# Redesigning a helical binder for a STAS/SEC14 domain protein, mutation by mutation

The target is a STAS/SEC14 domain-containing protein from Cytophagales; the sequence shown may be one domain of it.

Target sequence: MQLYKDNNLTIKYAKESSTLLMTWSGYTNDDTYCNLIDLINKLMVANKVKRTLHDVREHKGITPKSQDYAAELSLEFRQKHWQMDKRAMVIKPDHDVFSKYGVQRFVKKVEDIDYEGQRREFFDDVEEAYAWIMG

Starting binder: EEEEEDEDESEEVKKIKEEYGDVKFKFNYMVQMSDEVSNEEYKELMDEFRELIKELEEKMEENGVNDEEMIKTLKSMMKYVQNEYRRRLRRRNQ

Structure prediction before any mutation:
């Protein structure tokens, strides 16, 4: 079921797996990205979502500021609501220095937040990611 | 307004627009990461950014894309990144 769509983000809800599915594309500045993350978190609460999948293969990326905001909201979500079961991210394989440093920074940022009962995995294929979500 | 969907205006024009989005992301990334990377890491990012801009400008010229504002913006971004690198090197010597 599609819950939201604009030029940068499509959000679908898969009731069978209690999963919110985000497909990102194009360029988002920090304000746009942070507003969309706020919307995603509201939809997670409204639909009692237990799992998320972000497909960012066609997204130009997120800056350190946006990474920090996303990590802050993830921690806040666990404190206010519930601990998520699984978070999948579908990325292009490392193909330049920017993607290398960006992924490294994000992984380090979320390590302390995700260590108890929540699993986070990275994939380069959306079907593999969703199979992991289901399994 | 566009008379047709213009996907056939050129696949190369579509690629140029996508690459410009990538340049914008990478520029903002470098601005925000300046304090989190070493001078060597910044140079790595800058060298790849420079190559990306060079390739995009060449594609624009080859395909007759004469968007003066885009070209001016690309040159401004590259100048900013180069000046920041020079400032980083001067500060290391303080």
């Amino acid at each position: 079921m599609q819950l939201y769509k604009d030029n940068n983000l499509t959000i679908k809800y898969a009731k069978e797996s209690s999963t919110l599915l985000m497909t990102w594309s194009g360029y988002t500045n920090d304000d746009t990205y942070c507003n969309l993350i706020d919307l995603i978190n509201k939809l997670m609460v409204a639909n009692k979502v237990k799992r998320t999948l972000h497909d960012v293969r066609e997204h130009k990326g997120i800056t350190p500021k946006s990474q920090d905001y996303a990590a802050e909201l993830s921690l806040e979500f666990r404190q206010k609501h519930w601990q998520m079961d699984k978070r999948a991210m579908v990325i292009k394989p490392d193909h330049d220095v920017f993607s290398k440093y960006g992924v490294q920074r994000f992984v380090k940022k979320v390590e302390d937040i995700d260590y108890e009962g929540q699993r986070r995995e990275f994939f380069d294929d959306v079907e593999e990611a969703y199979a992991w979500i289901m399994g | 307004e566009e008379e047709e969907e213009d996907e056939d205006e050129s696949e190369e024009v579509k690629k140029i627009k996508e690459e410009y989005g990538d340049v914008k992301f990478k520029f903002n990334y470098m601005v925000q990461m300046s304090d989190e990377v070493s001078n060597e890491e910044y140079k790595e990012l800058m060298d790849e950014f420079r190559e990306l801009i060079k390739e995009l400008e060449e594609k624009m010229e080859e395909n007759g894309v004469n968007d003066e504002e885009m070209i001016k913006t690309l040159k401004s971004m590259m100048k900013y990144v180069q000046n920041e690198y020079r400032r980083r090197l001067r500060r290391r010597n303080q």

Every structure and outcome below is computed by a model, and none has been checked by experiment.

## V13T, K26Q, E48L

Val13 and Lys26 sit on the binder's first helix, Glu48 on its second. Val13 has no steady contact with the target. Lys26 forms a salt bridge with the target's Asp96 and packs against Phe98, while Glu48 lies along Asp96, Val97 and Phe98, its negative charge close to that of Asp96. Can this edge do with less charge? The predicted effect is strongly negative, and the working design stays as it is. The model doesn't settle on a placement for this variant, so no new contacts can be read. One likely factor is K26Q, which removes the positive charge facing Asp96.

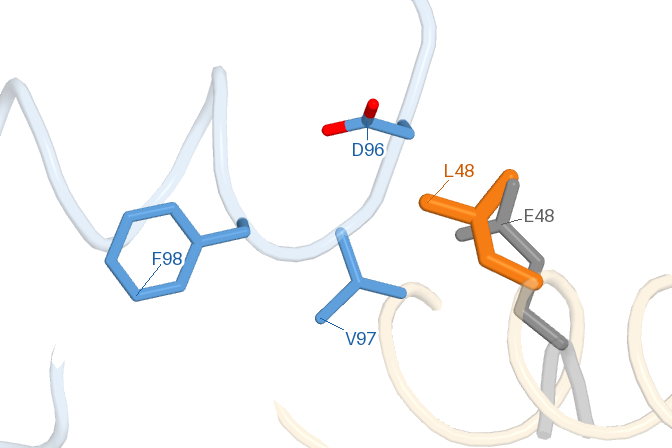
Close-up of E48L, with the old side chain in gray, the new one in orange and the target's Asp96, Val97 and Phe98 in blue. In every panel, a dashed line is a polar contact in that particular model; the text counts only contacts that most of the models share.

## D22N, K26E, E36R

All three positions are on helix 1. Asp22 packs against the target's Lys60, Lys26 pairs with Asp96, and Glu36 forms a salt bridge with Arg105. What happens when two charged partners swap sign and a third loses its charge? The variant is predicted to be severely damaging and is set aside. Its pose is too uncertain to interpret, but the charges suggest a reason: Glu26 would face the acidic Asp96, and Arg36 the basic Arg105.

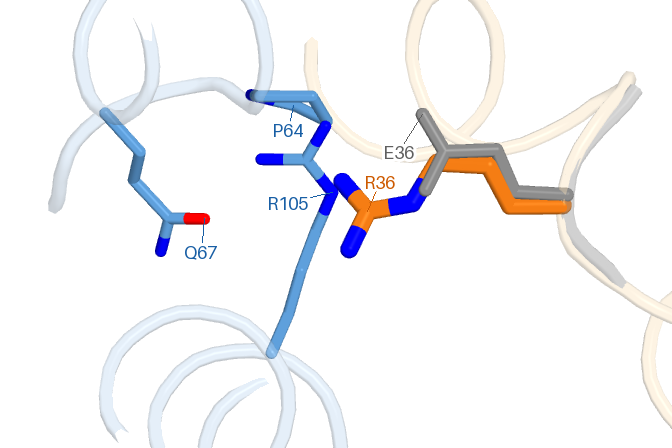
Close-up of E36R, laid onto the earlier design's pose, with the target's Pro64, Gln67 and Arg105.

## E36D, E41R

Here Glu36 becomes the shorter acid Asp, and Glu41, which packs against the target's Tyr101 from helix 2, becomes Arg. Is a negative charge at 36 enough, whatever its length? By the score this variant is far inferior to the working design, which is kept. No reliable contacts emerge. Asp36 may hold Arg105 less well because it is shorter, but E41R changes at the same time, so the blame can't be assigned.

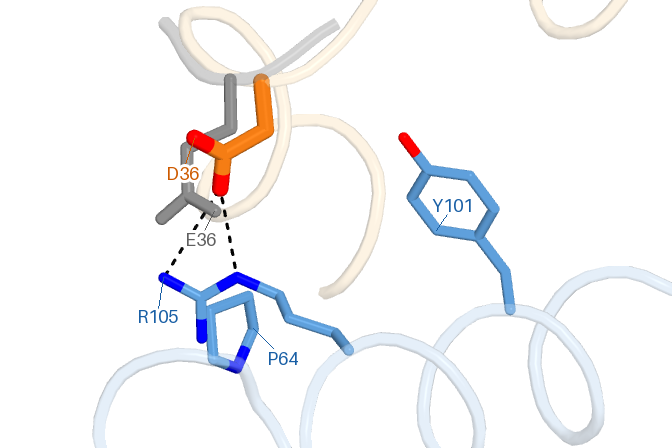
Close-up of E36D, with the target's Pro64, Tyr101 and Arg105.

## E18R, F25M, E36M

Glu18 hydrogen-bonds to the target's Lys60 through its own backbone. Phe25 packs against Tyr27, Lys60, Gly61 and Ile62, and Glu36 again pairs with Arg105. Can flexible Met side chains stand in for an aromatic ring and an acid? These mutations are expected to hurt badly, so none is carried forward. The binding pose is unresolved. Met36 has no charge to offer Arg105, which is a plausible part of the loss.

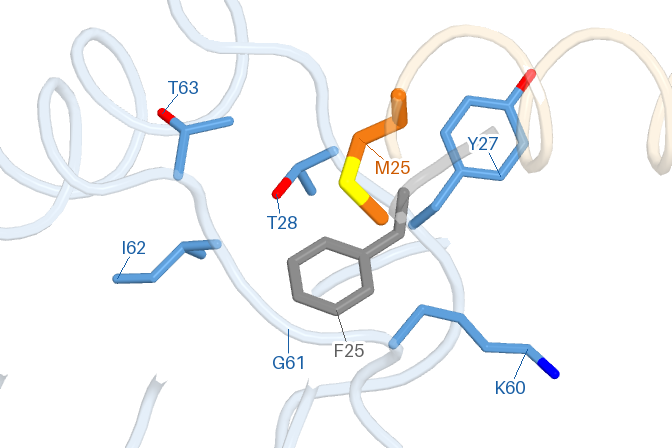
Close-up of F25M, with the target's Tyr27, Thr28, Lys60, Gly61, Ile62 and Thr63.

## F25W, M33W, L45I

Phe25 sits among the target's Tyr27, Lys60, Gly61 and Ile62. Met33, further along helix 1, packs against Pro64 and Arg105, and Leu45 on helix 2 covers Val97, Phe98 and Tyr101. Do two bulkier rings and a branched side chain improve the fit? The predicted effect is negative, and large; the working design doesn't change. This time the contacts are readable. Trp25 gains a hydrogen bond to the backbone of Thr28 but loses Ile62, Trp33 adds Gly102, and Ile45 loses Val97. The binder's Tyr29 also gives up Pro64 and Gly102, perhaps because the larger rings crowd the interface.

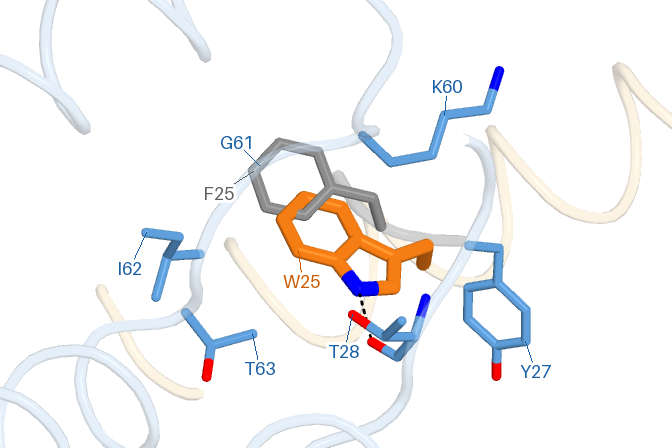
Close-up of F25W, with the target's Tyr27, Thr28, Lys60, Gly61, Ile62 and Thr63.

## K26I, N28D, E48L

Lys26 and Glu48 both lie near the target's Asp96, and Asn28 on helix 1 hydrogen-bonds to Tyr27. Would greasier side chains at 26 and 48, with an acid at 28, suit this surface? The combination is predicted to be highly damaging, and the working design stands. The model gives no dependable pose. Ile26 can't form a salt bridge with Asp96, which probably matters, though the other two mutations may contribute.

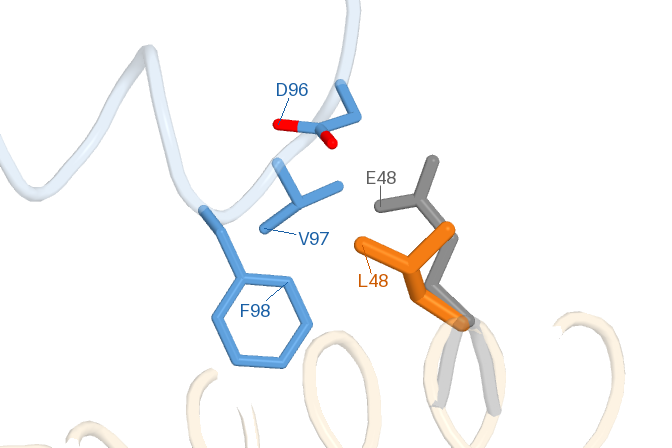
Close-up of E48L, laid onto the earlier design's pose, with the target's Asp96, Val97 and Phe98.

## K24L, Y29N, Q32T

Lys24 packs against the target's Tyr27. Tyr29 packs against Pro64, Phe98 and Gly102 and hydrogen-bonds to the backbone of Gly102. Gln32 hydrogen-bonds to Asp30, Thr63 and the backbone of Lys65, and packs against Thr63 and Pro64. Can smaller side chains do the work of Tyr29 and Gln32? The score puts this variant far behind, and the mutations are dropped. Leu24 has no steady contact, Asn29 makes only faint ones, and Thr32 keeps Pro64 alone. The likely reason is size: Asn and Thr are too small to replace what Tyr and Gln provide.

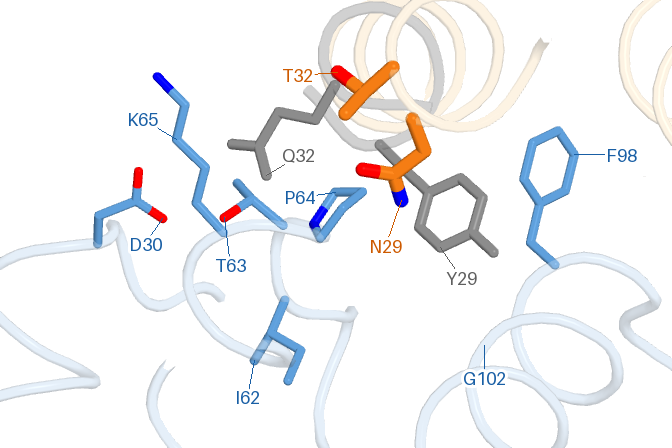
Close-up of Y29N and Q32T, with the target's Asp30, Ile62, Thr63, Pro64, Lys65, Phe98 and Gly102.

## E36K, L45M, E48K

Glu36 pairs with the target's Arg105, Leu45 covers Val97, Phe98 and Tyr101, and Glu48 sits beside Asp96 with a matching negative charge. Does a Lys at 48 relieve that repulsion, and can 36 take one too? The variant is expected to hurt a great deal, and the working design is retained. Met45 keeps all of Leu45's contacts. Lys48 touches Val97 and Phe98 but not Asp96, and the binder's Lys26 loses its salt bridge there. Lys36 still lies against Arg105, where two positive charges probably repel.

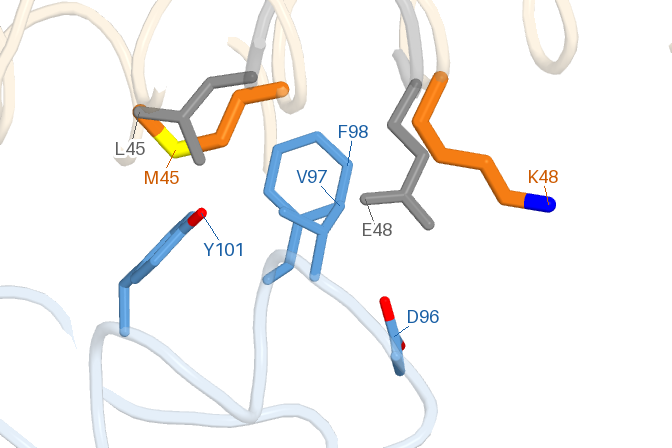
Close-up of L45M and E48K, with the target's Asp96, Val97, Phe98 and Tyr101.

## F25V, Q32S, E36D

These three helix 1 positions contact different parts of the target: Phe25 the patch from Tyr27 to Ile62, Gln32 the polar groups around Asp30, Thr63 and Lys65, and Glu36 the charge on Arg105. Does the helix tolerate a shorter side chain at each? The prediction is strongly unfavorable, so all three originals remain. No trustworthy pose is available to show why. Each new side chain is smaller than the one it replaces, so lost contact is a fair guess, but the shares can't be separated.

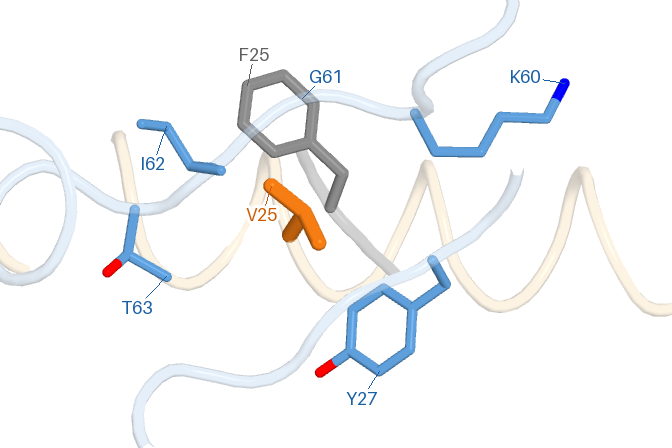
Close-up of F25V, with the target's Tyr27, Lys60, Gly61, Ile62 and Thr63.

## E18A, E41D, E44D

Glu18 bonds to the target's Lys60 through its backbone, Glu41 packs against Tyr101, and Glu44 hydrogen-bonds to Tyr101. Can shorter acids serve Tyr101 equally well? The variant is inferior by the score, by a clear margin though not an extreme one, and the working design holds. Yet Asp41 and Asp44 both hydrogen-bond to Tyr101. Ala18 makes only a marginal contact with Tyr27, and Asp22 and Phe25 on the binder no longer pack against Lys60. These contacts don't settle which mutation is responsible.

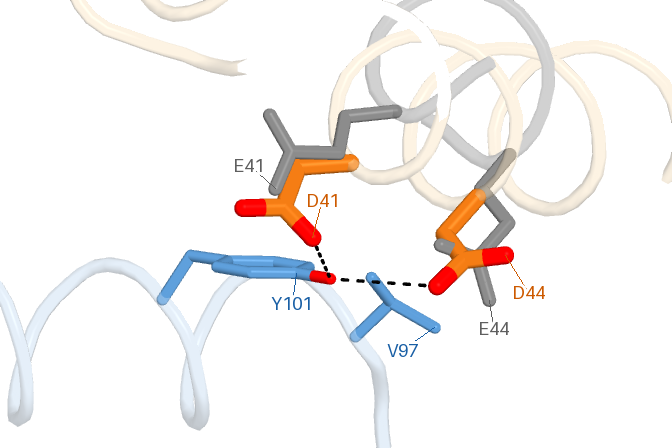
Close-up of E44D and E41D, with the target's Val97 and Tyr101.

## F25Y, K26M

Phe25 packs into the target's Tyr27, Lys60, Gly61 and Ile62, while its neighbor Lys26 pairs with Asp96 and rests on Phe98. Is a hydroxyl welcome at 25, and is a charge needed at 26? The predicted effect is heavily negative, and neither mutation is adopted. Tyr25 hydrogen-bonds to the backbones of Thr28 and Gly61 but no longer packs against Lys60, Gly61 or Ile62. Met26 still rests on Phe98 without the salt bridge. The missing charge is a likely part of the cost, though F25Y may share it.

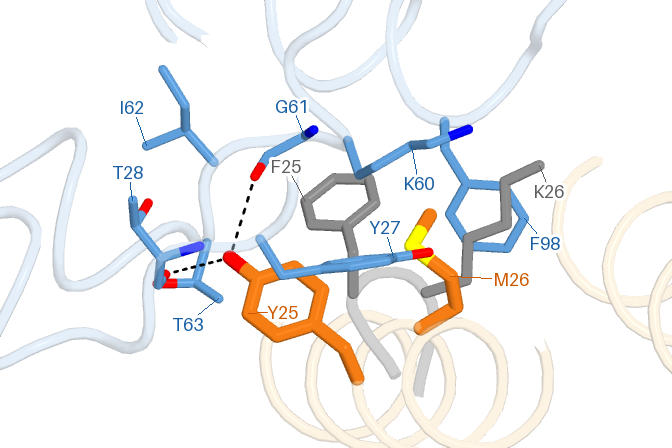
Close-up of F25Y and K26M, with the target's Tyr27, Thr28, Lys60, Gly61, Ile62, Thr63 and Phe98.

## K24F, Y29W, L45A

Lys24 lies against the target's Tyr27, Tyr29 against Pro64, Phe98 and Gly102, and Leu45 against Val97, Phe98 and Tyr101. Can a larger ring at 29 make up for a much smaller side chain at 45? The variant is predicted to be deeply damaging, leaving the working design in place. Trp29 does reach widely, from Thr63 to Arg105, and hydrogen-bonds to the backbone of Ile62. Phe24 hardly meets Tyr27, and Ala45 keeps only Phe98. Ala is probably too small to cover what Leu covers.

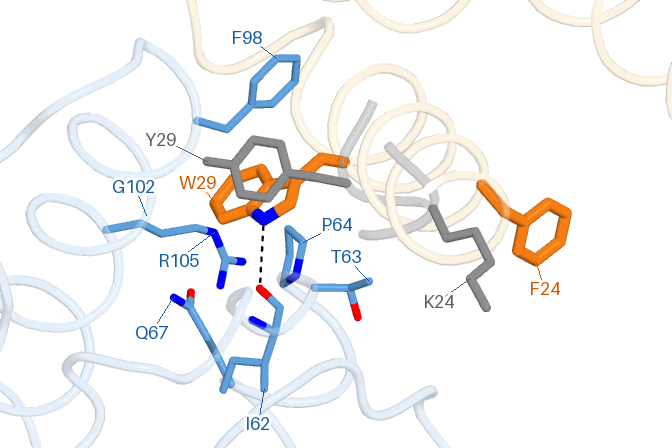
Close-up of Y29W and K24F, with the target's Ile62, Thr63, Pro64, Gln67, Phe98, Gly102 and Arg105.

## G21Q, E41Q, E48Y

Gly21 on helix 1 has only slight contact with the target's Tyr27 and Lys60. Glu41 packs against Tyr101, and Glu48 lies by Asp96, Val97 and Phe98. What if two acids on helix 2 become neutral, one of them aromatic? The variant is predicted to be advantageous, a plain gain, and all three mutations carry forward in the new working design. Gln21 now packs against Tyr27, Gln41 keeps Tyr101, and Tyr48 keeps Asp96, Val97 and Phe98. Tyr48 probably helps by removing a like charge near Asp96 while keeping a broad nonpolar surface, but the three mutations aren't tested apart.

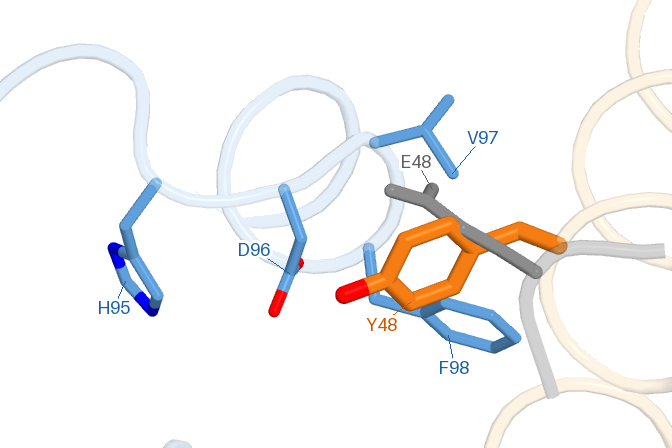
Close-up of E48Y, with the target's His95, Asp96, Val97 and Phe98.

## D22V, E36D, E44M

In the new working design, Asp22 packs against and hydrogen-bonds to the target's Tyr27. Glu36 still pairs with Arg105, and Glu44 hydrogen-bonds to Tyr101. Can the interface spare some of this polarity? The mutations are expected to hurt severely, and the working design is unchanged. Asp36 retains its salt bridge with Arg105, but Val22 and Met44 only pack where their predecessors also hydrogen-bonded. That lost bonding may explain part of the result.

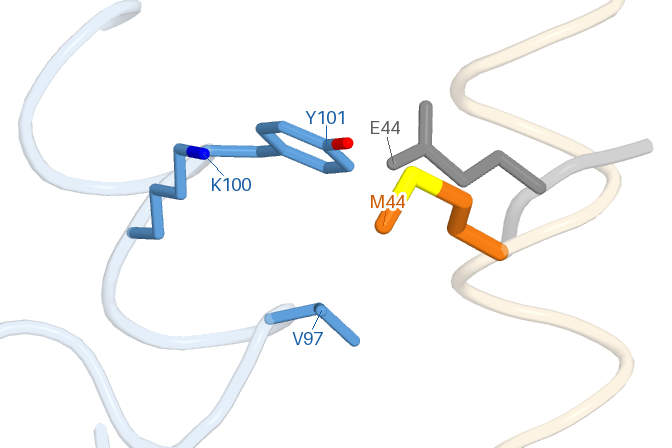
Close-up of E44M, with the target's Val97, Lys100 and Tyr101.

## E36I, L45M

Glu36 forms the salt bridge with the target's Arg105, and Leu45 packs against Val97, Phe98 and Tyr101. Can nonpolar packing at 36 replace charge? By the score the variant is vastly inferior, and it goes no further. Ile36 packs against Pro64 and Arg105, and Met45 touches the same three residues as Leu45. With those contacts kept, the missing charge opposite Arg105 is the likelier weakness, though L45M can't be cleared.

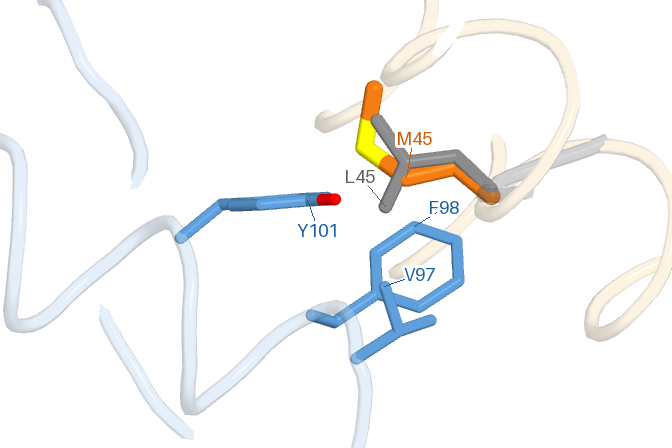
Close-up of L45M, with the target's Val97, Phe98 and Tyr101.

## D22G, Y29F

Asp22 packs against and hydrogen-bonds to the target's Tyr27. Tyr29 packs against Pro64, Phe98 and Gly102 and hydrogen-bonds to the backbone of Gly102. Are those two hydrogen bonds needed? The predicted effect is positive, again a plain step, and both mutations join the working design. Gly22 hardly meets Tyr27, while Phe29 keeps all its packing and adds Tyr101. A fully nonpolar ring probably suits this mostly nonpolar site, but D22G may deserve some of the credit.

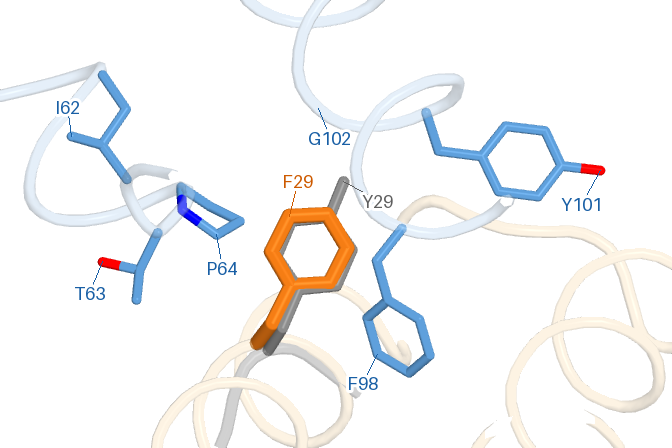
Close-up of Y29F, with the target's Ile62, Thr63, Pro64, Phe98, Tyr101 and Gly102.

## G22I, M33E, Q41L

Gly22 now has little contact with the target, Met33 packs against Pro64 and Arg105, and Gln41 packs against Tyr101. Would a second acid near Arg105 strengthen that corner? The variant is predicted to be profoundly damaging, and the working design keeps its residues. Ile22 packs against Lys60, and Leu41 stays on Tyr101. Glu33 does form a salt bridge with Arg105, but the binder's Glu36 loses its own. The new acid seems to replace the existing charge pair rather than add to it.

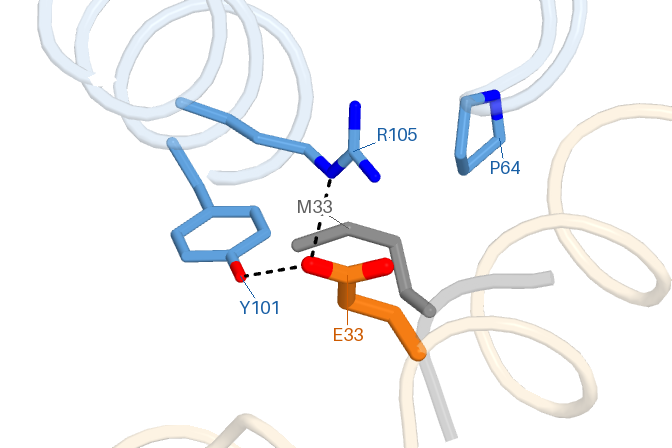
Close-up of M33E, with the target's Pro64, Tyr101 and Arg105.

## E5I, K26Q

Glu5 lies in the binder's leading loop, with no steady contact with the target. Lys26 holds its salt bridge with Asp96 and packs against Phe98. Does Gln, polar but uncharged, suffice at 26? The predicted effect is sharply negative, and the working design stays put. Ile5 makes no steady contact either, while Gln26 packs against Phe98 without the salt bridge. That points to the lost charge, although an indirect effect of E5I can't be excluded.

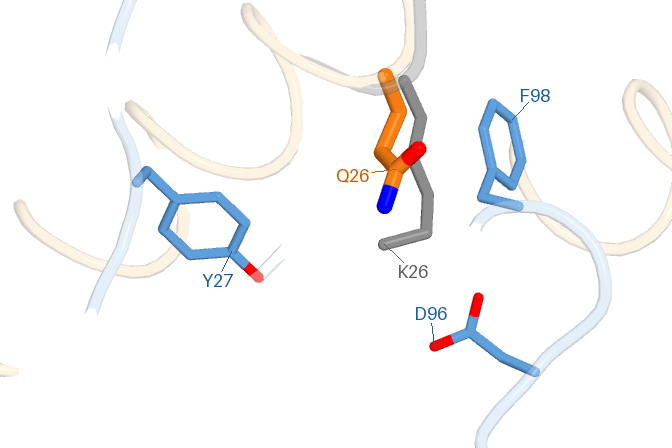
Close-up of K26Q, with the target's Tyr27, Asp96 and Phe98.

## The final design

The best design overall carries G21Q, D22G, Y29F, E41Q and E48Y, and is predicted to be far better than the starting binder.

Final binder: EEEEEDEDESEEVKKIKEEYQGVKFKFNFMVQMSDEVSNEQYKELMDYFRELIKELEEKMEENGVNDEEMIKTLKSMMKYVQNEYRRRLRRRNQ

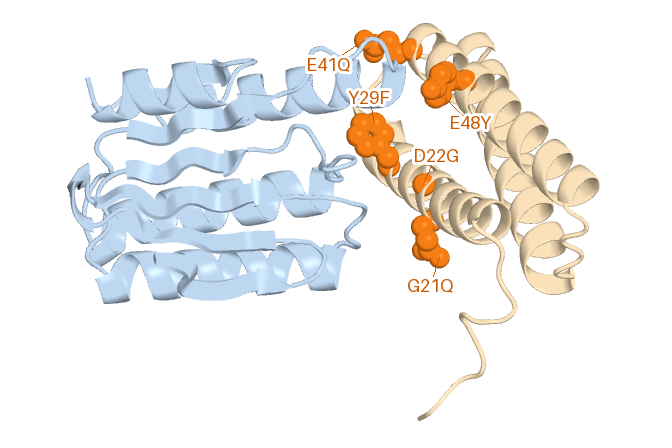
The whole final complex, with the target in pale blue, the binder in pale orange and the side chains that differ from the start as orange spheres.

## What this target wants from a binder

The predictions favor two charge pairs framing a nonpolar center. At position 26, Lys faces the target's Asp96, and every variant with Gln, Glu, Ile or Met there does far worse. At 36, Glu faces Arg105. Arg, Lys, Met and Ile all appear in failing variants, and so does the shorter Asp, even where it keeps the salt bridge. These mutations always came with others, so the pattern is strong but not proof.

Between the pairs, the binder needs nonpolar side chains of the right size. Phe is favored at 25, where Met, Val, Trp and Tyr all sit in losing variants. Phe at 29 and Tyr at 48 both arrive with improvements, against Pro64 and Phe98 in the first case and Asp96, Val97 and Phe98 in the second. Leu at 45 and Met at 33 remain the safer choices, though their replacements were never tested alone.

Polar side chains still have a place. Gln32 reaches Asp30, Thr63 and Lys65, and variants with Thr or Ser there lose heavily. Near Tyr101, Gln at 41 and Glu at 44 are the residues that last.

What the predictions advise against is removing or reversing the charges at 26 and 36, shrinking the side chains that fill the center, or adding a second acid beside Arg105. They also caution against counting contacts: several losing variants gain hydrogen bonds or packing, while the move to Phe29 and Gly22 gives up hydrogen bonds and still comes out ahead.